How does a binder grip a surface that mixes greasy aromatic rings with charged side chains and exposed backbone? Rings favor close nonpolar company, while polar groups need partners to replace the water they lose. The target here, a phage protein from Pseudomonadota, poses this problem across its strands and loops.

Target sequence: MSIVRKGVVVTGEYSGWKIVVVGDHDGDTGGYYLYLKKSDTEGFDYWFEHEAELQAQLFDFEVEWIAY

Starting nanobody: QVQLQESGGGLVQPGGSLRLSCAASGFPIRSYYTNWVRQAPGEGREWVSSISPSYEFTYYADSVKGRFTIARDNVKNTLYLLMDSLKSDDTAVYYCARGTSHEYRNLALYDSWGQGTQVTVSS

A model of the two together, with the target as the first chain:
């Protein structure tokens, strides 16, 4: 698995939460995880088989993606 | 077709332990929130525990926190509830259920339920 993107949600119910997209293409699931974290121990996640489903869910969040 | 089948219930004395199993078929459990719910005689259904698709997040009702552990085996496609320090208040039919949302405590969003397994804690 590898991190594809990470950022912070900037509006709505989850404003200030960390958001992370992780691809599992070479792993045991073959899909994508989307994590929303209030802290290291509090949050939730989704799993998507296809990138299109992931992108549809991502449209529900306004995200400031982290630049390096 | 989606099916869930619980097992492992039984009669146990207070302070005892049980492990419940929920065999899932028709879907991979790693793709969904999977949940334990219980119903005591004459009462409504009470959410007990949930585990997120990534298994990174586990959630427990305050009444069972520290005593119960949710786990799963993705190879066997099976959800578990390890119950320790059992009390008479834990007597109920235990159900596993598939959730459709990260709102894991909202039982109305569960789309598949097992038939349940009876747990009885009595001296």
């Amino acid at each position: 698995m590898s991190i594809v993107r990470k950022g912070v949600v900037v509006t709505g119910e989850y404003s200030g939460w960390k958001i992370v997209v992780v691809g599992d293409h070479d792993g045991d699931t073959g899909g994508y995880y989307l994590y929303l974290k209030k802290s290291d121990t509090e949050g939730f996640d989704y799993w998507f088989e296809h990138e299109a489903e992931l992108q549809a869910q991502l449209f529900d969040f306004e995200v400031e993606w982290i630049a390096y | 077709q989606v099916q869930l089948q619980e097992s492992g219930g039984g009669l146990v004395q207070p302070g005892g332990s049980l492990r419940l199993s929920c065999a899932a078929s028709g879907f991979p459990i790693r793709s969904y929130y999977t949940n334990w719910v219980r119903q005591a005689p004459g009462e409504g259904r009470e959410w007990v525990s949930s585990i997120s698709p990534s298994y990174e997040f586990t959630y427990y009702a305050d009444s069972v926190k520290g005593r119960f552990t949710i786990a799963r085996d993705n190879v066997k496609n099976t959800l578990y509830l390890l119950m320790d320090s059992l009390k008479s208040d834990d007597t109920a039919v235990y159900y596993c259920a598939r959730g459709t949302s990260h709102e894991y405590r909202n039982l109305a969003l569960y789309d598949s339920w097992g038939q349940g397994t009876q747990v009885t804690v009595s001296s």

All structures and binding changes below are computed from modelled interfaces rather than measured. Numbering is sequential along each chain, with no antibody scheme. Each trial mutates the incumbent, the best design so far.

## Trial 1: S52R

Binder S52, in CDR2, hydrogen-bonds to target D45. Does S52R undermine what the incumbent already does well?

Yes, it undermines predicted binding. The variant has no reliable placement on the target, so its contacts are unknown. Arginine could complement aspartate's charge, but is probably too long for this spot.

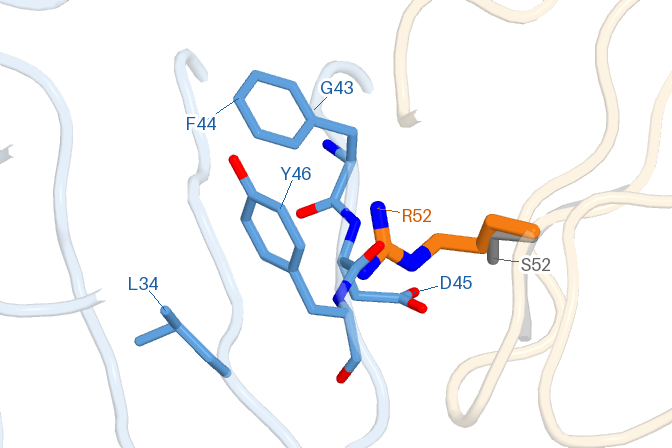
S52R is overlaid on the earlier pose near target F44, D45 and Y46, with the old side chain gray, the new one orange and target residues blue. Each close-up shows one of several predicted models, with close polar atoms joined by dashes; a bond that most other predictions lack is treated as absent in the text.

## Trial 2: R30N

In CDR1, binder R30 forms a salt bridge with target D28 and rests against target T29. Hypothetically, would R30N make binding worse or better?

Worse, the prediction says, and no dependable bound structure emerges. Short, neutral asparagine cannot form the salt bridge, which likely explains the loss.

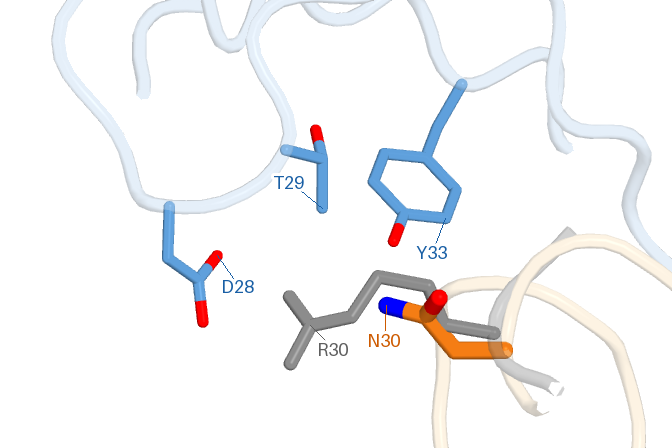
R30N is overlaid on the earlier pose beside target D28, T29 and Y33.

## Trial 3: S54A

Binder S54 nestles against target Y33 and Y35, and hydrogen-bonds to target D45 through both backbone and side chain. Is S54A a better binder, a worse one, or equivalent?

A worse binder, as modelled, with an uncertain position on the target. Alanine lacks only the hydroxyl, suggesting that this group's bond to D45 matters.

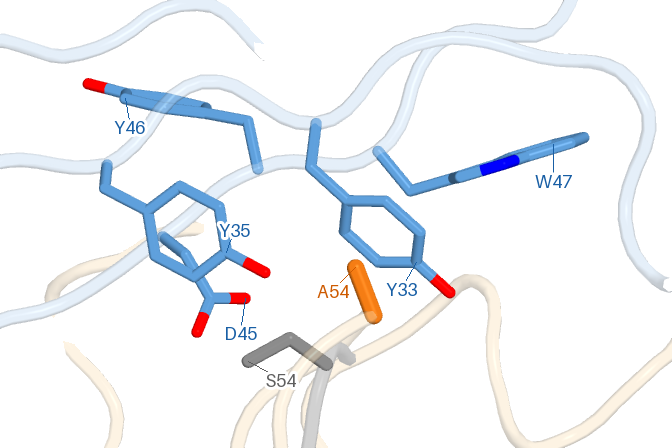
S54A is overlaid on the earlier pose among target Y33, Y35 and D45.

## Trial 4: H102Y

In CDR3, binder H102 hydrogen-bonds to target Y14 and Y46 and leans on target F44. Is H102Y worth pursuing?

No, it is predicted to bind worse, and the starting design remains the incumbent. The modelled complex is too uncertain for its contacts to explain why.

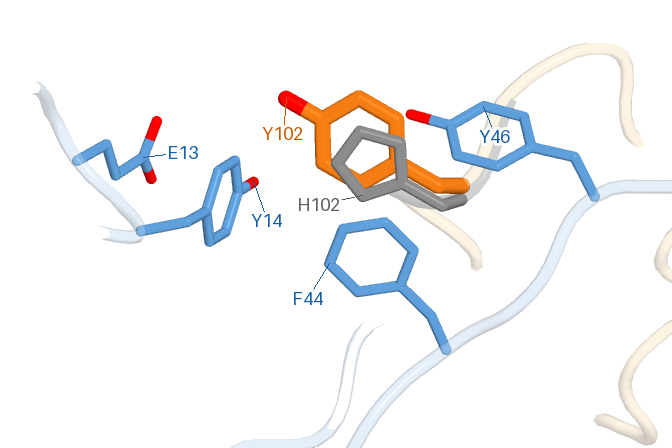
H102Y is overlaid on the earlier pose near target Y14, F44 and Y46.

## Trial 5: S31R

Binder S31, in CDR1, lies against target W47. Does S31R undermine the incumbent's hold?

No, it is predicted to build on it, and S31R is carried forward. Arginine keeps the W47 contact, while the backbone of binder R30 gains a hydrogen bond to target Y33. A long, positive side chain plausibly suits both the tryptophan ring and the acidic neighborhood.

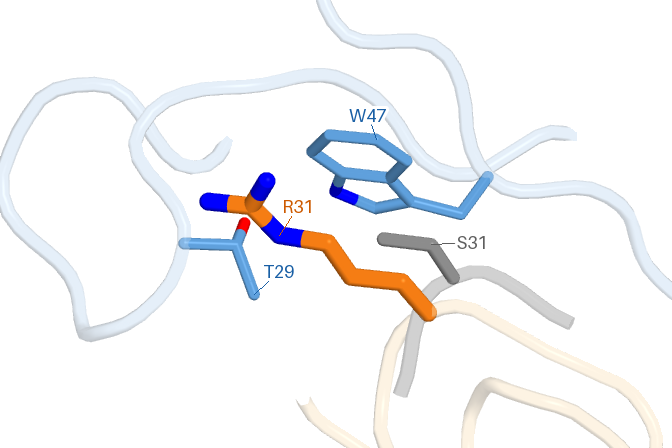
S31R is shown with target T29 and W47.

## Trial 6: P28N

Binder P28, also in CDR1, makes no consistent contact with the target. Would P28N make this binder worse or better?

Better, by prediction, so P28N joins the incumbent. The asparagine only grazes target D28 and T29, which hardly explains the gain. Removing proline's backbone constraint may let the loop settle more comfortably.

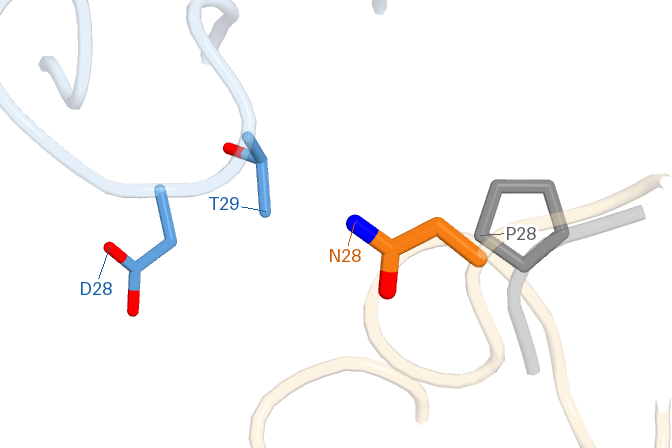
P28N is shown beside target D28 and T29.

## Trial 7: Y55G

Binder Y55 sits in CDR2 without a lasting partner on the target. How would you rate Y55G: better, worse, or equivalent?

Better in computed binding, and the mutation is kept. Glycine has no lasting partner either, so contacts do not account for the result. Its flexibility might help the loop position its neighbors, binder S54 and E56.

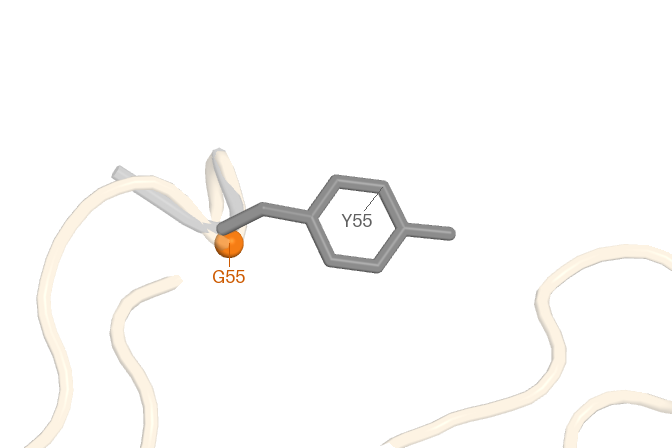
Y55G is shown with no target residue close enough to draw.

## Trial 8: Y33F

Binder Y33, in CDR1, hydrogen-bonds to the backbone of target D45. Is Y33F worth pursuing for binding?

No, it is expected to bind worse. Phenylalanine merely brushes target F44 and D45. Binder H102 picks up hydrogen bonds to target Y14 and Y46, which the incumbent now lacks, but these apparently cannot make up for the missing hydroxyl.

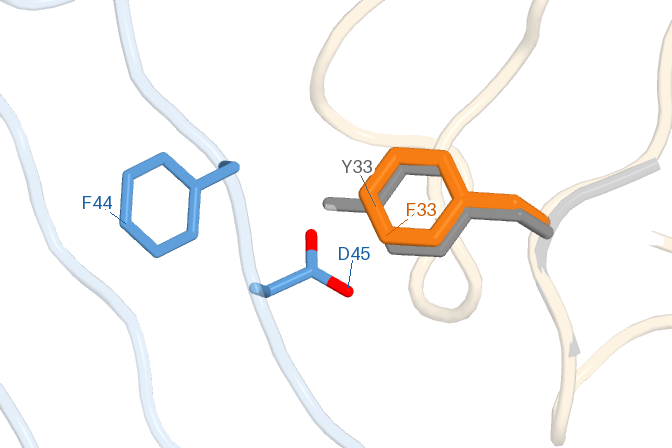
Y33F is shown with target F44 and D45.

## Trial 9: R31N

In the current incumbent, binder R31 touches target T29 and W47 and hydrogen-bonds to the T29 backbone. Does R31N undermine this arrangement?

Yes, predicted binding weakens. Asparagine still meets W47 but loses T29, probably for lack of reach, and it carries no charge. Binder H102 also loses its packing against target Y46.

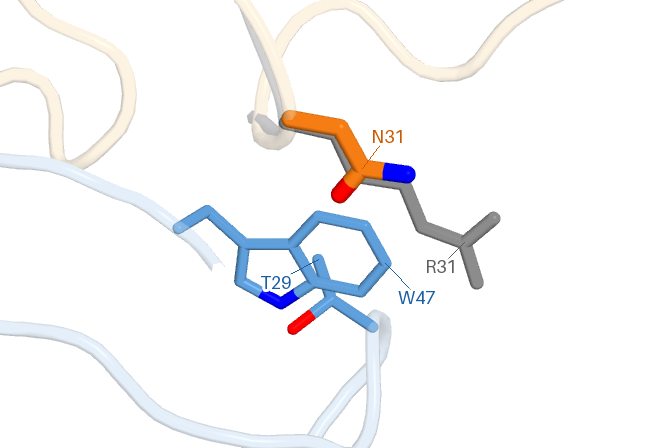
R31N is shown with target T29 and W47.

## Trial 10: H102F

Binder H102 now rests against target F44 and Y46. Hypothetically, would H102F make binding worse or better?

Neither, as predicted binding is about the same, and histidine stays. Phenylalanine meets the same target rings, suggesting that an aromatic face suffices in this incumbent, even without histidine's nitrogens.

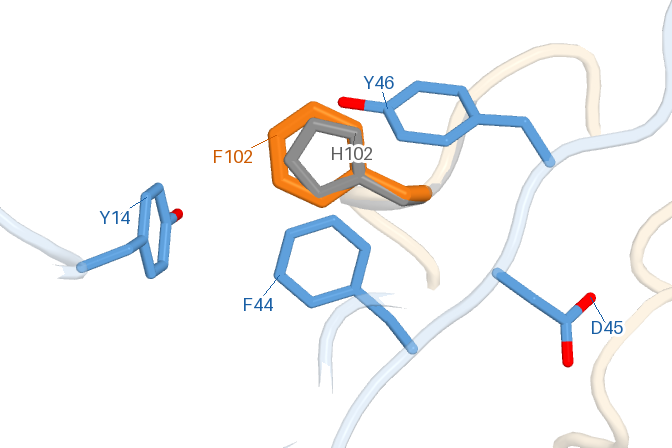
H102F is shown near target Y14, F44 and Y46.

## Trial 11: R31D

Binder R31 spans target T29 and W47, and R31D reverses its charge. Is the result a better binder, a worse one, or equivalent?

A far worse binder, by prediction. Aspartate retains W47 but loses T29, and hydrogen bonds gained between binder H102 and target Y14 and Y46 do not rescue it. Similarly sized asparagine costs less, so the negative charge is the likely extra burden, perhaps through repulsion from target D28.

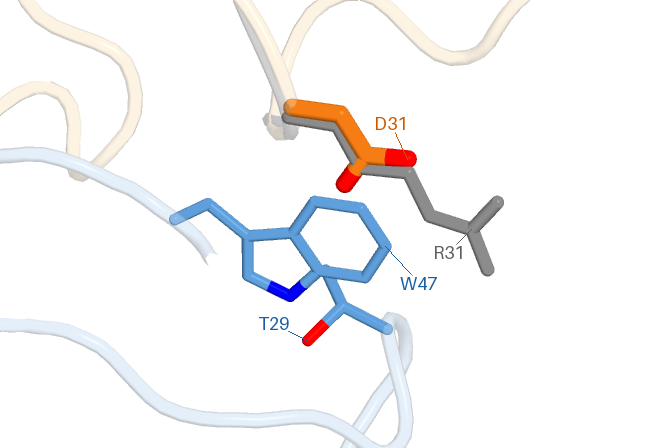
R31D is shown with target T29 and W47.

## Trial 12: F57G

Binder F57, in CDR2, lies across target K37, T41, E42, G43 and F44. Is F57G worth pursuing?

No, its modelled binding is far worse. Glycine gives up that whole patch and only skims target D45. Binder Y33 and H102 gain contacts with target D45 and Y46, respectively, but these seem a poor substitute for the surface the ring buries.

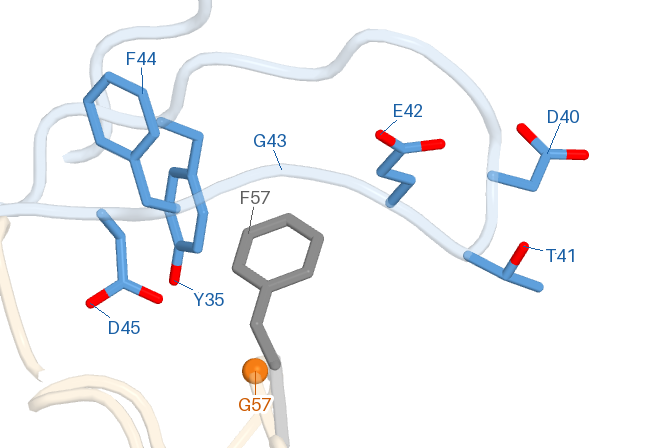
F57G is shown with target Y35 and the stretch from D40 to D45.

## Trial 13: H102Y

Binder H102 sits against target F44 and Y46, in an incumbent that has acquired P28N+S31R+Y55G since trial 4. Does H102Y undermine what this version does well?

No, it keeps pace in predicted binding, and the incumbent stands. Tyrosine contacts the same target rings. The contrast with trial 4 suggests that tolerance for a mutation depends on the rest of the binder.

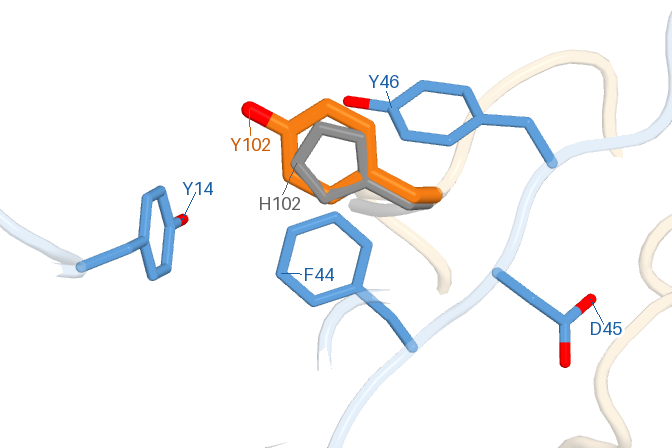
H102Y is shown near target Y14, F44 and Y46.

## Trial 14: S52N

Binder S52 offers its hydroxyl to target D45. Would S52N, which substitutes an amide, make binding worse or better?

Worse, as computed. Asparagine still hydrogen-bonds to D45 and also presses against it. Binder P53 gains contact with target Y33, and binder S101 with target W47, including a backbone hydrogen bond. However, binder E56 loses target Y35, and binder H102 loses target F44. Taken with S52R, this suggests that extra bulk here disturbs the surrounding fit.

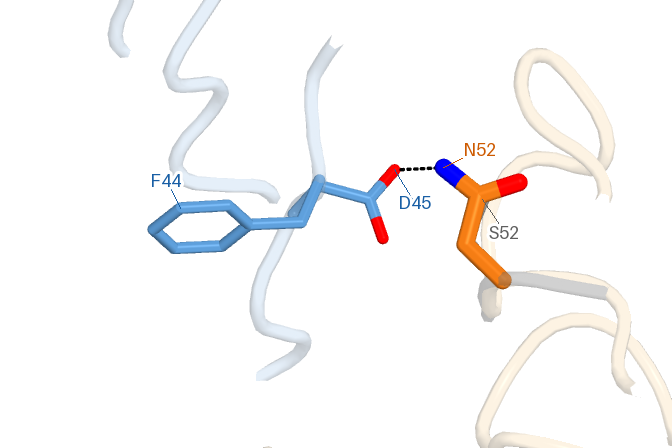
S52N is shown with target F44 and D45.

## Trial 15: H102W

H102W enlarges the binder ring that meets target F44 and Y46. Better binder, worse binder, or equivalent?

A worse binder, the prediction says. Tryptophan keeps those partners and reaches target L34, Q57 and F61. Binder Y33 adds contacts with target D45 and Y46, and the backbone of binder T100 hydrogen-bonds to target Y46. These gains do not explain the loss, though accommodating so large a ring may introduce strain.

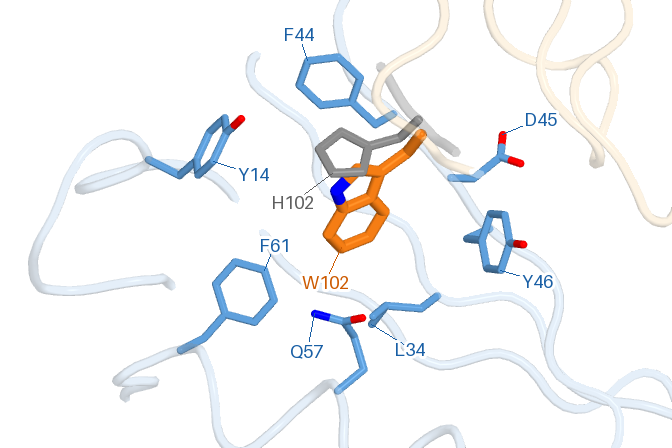
H102W is shown among target L34, F44, Y46, Q57 and F61.

## Trial 16: F57L

Binder F57 covers target K37 and the run from T41 to F44. Is F57L, which keeps the position hydrophobic, worth pursuing?

No, it is expected to bind worse. Leucine holds target T41, G43 and F44 but loses K37 and E42. Since glycine costs more still, the breadth of the side chain appears to matter.

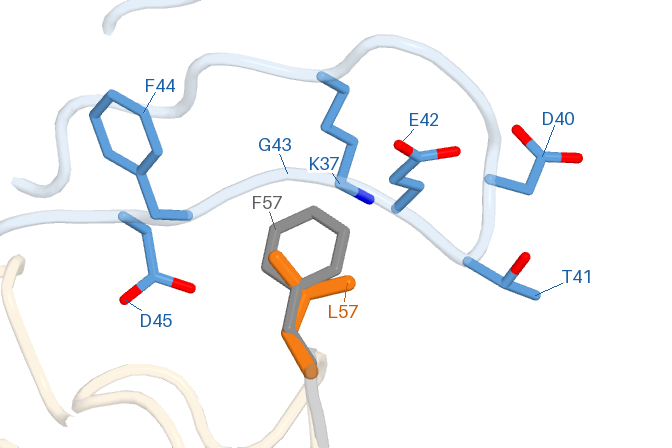
F57L is shown with target K37 and the stretch from D40 to D45.

## What the predictions favor

The overall best design carries P28N+S31R+Y55G. It has a confidently modelled interface and is predicted to bind far better than the start.

Its sequence: QVQLQESGGGLVQPGGSLRLSCAASGFNIRRYYTNWVRQAPGEGREWVSSISPSGEFTYYADSVKGRFTIARDNVKNTLYLLMDSLKSDDTAVYYCARGTSHEYRNLALYDSWGQGTQVTVSS

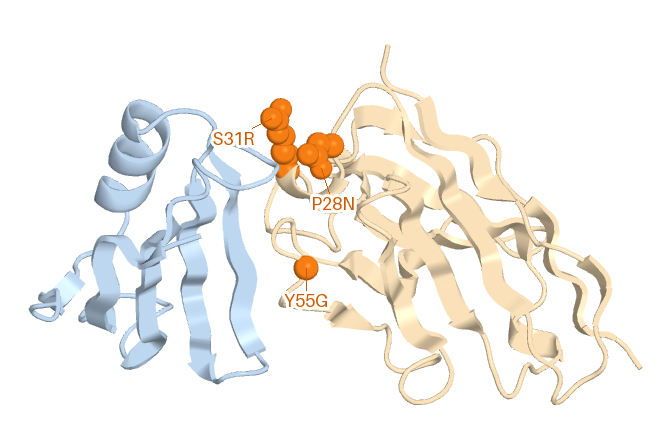
The whole final complex shows the target in pale blue and the binder in pale orange, with side chains that differ from the start as orange spheres.

The predictions favor surrounding target D45 with hydroxyls: small serines at binder positions 52 and 54 for its side chain, and tyrosine at binder position 33 for its backbone. They favor arginines at binder positions 30 and 31, facing target D28, T29 and W47, and a broad aromatic ring at binder position 57. Binder E56 forms a salt bridge with target K37 and binder Y59 bonds to the target G43 backbone, though neither is tested by mutation.

At the margins of the interface, the binder fares better with asparagine at 28 and glycine at 55, possibly through loop shape. Binder position 102 accepts histidine, phenylalanine or tyrosine in the best design, although tyrosine hurts the starting one. For predicted binding, avoid tryptophan at 102, larger residues at 52, loss of the hydroxyl at 33 or 54, and loss of either arginine. Above all, avoid a negative charge at 31 or stripping the side chain from 57.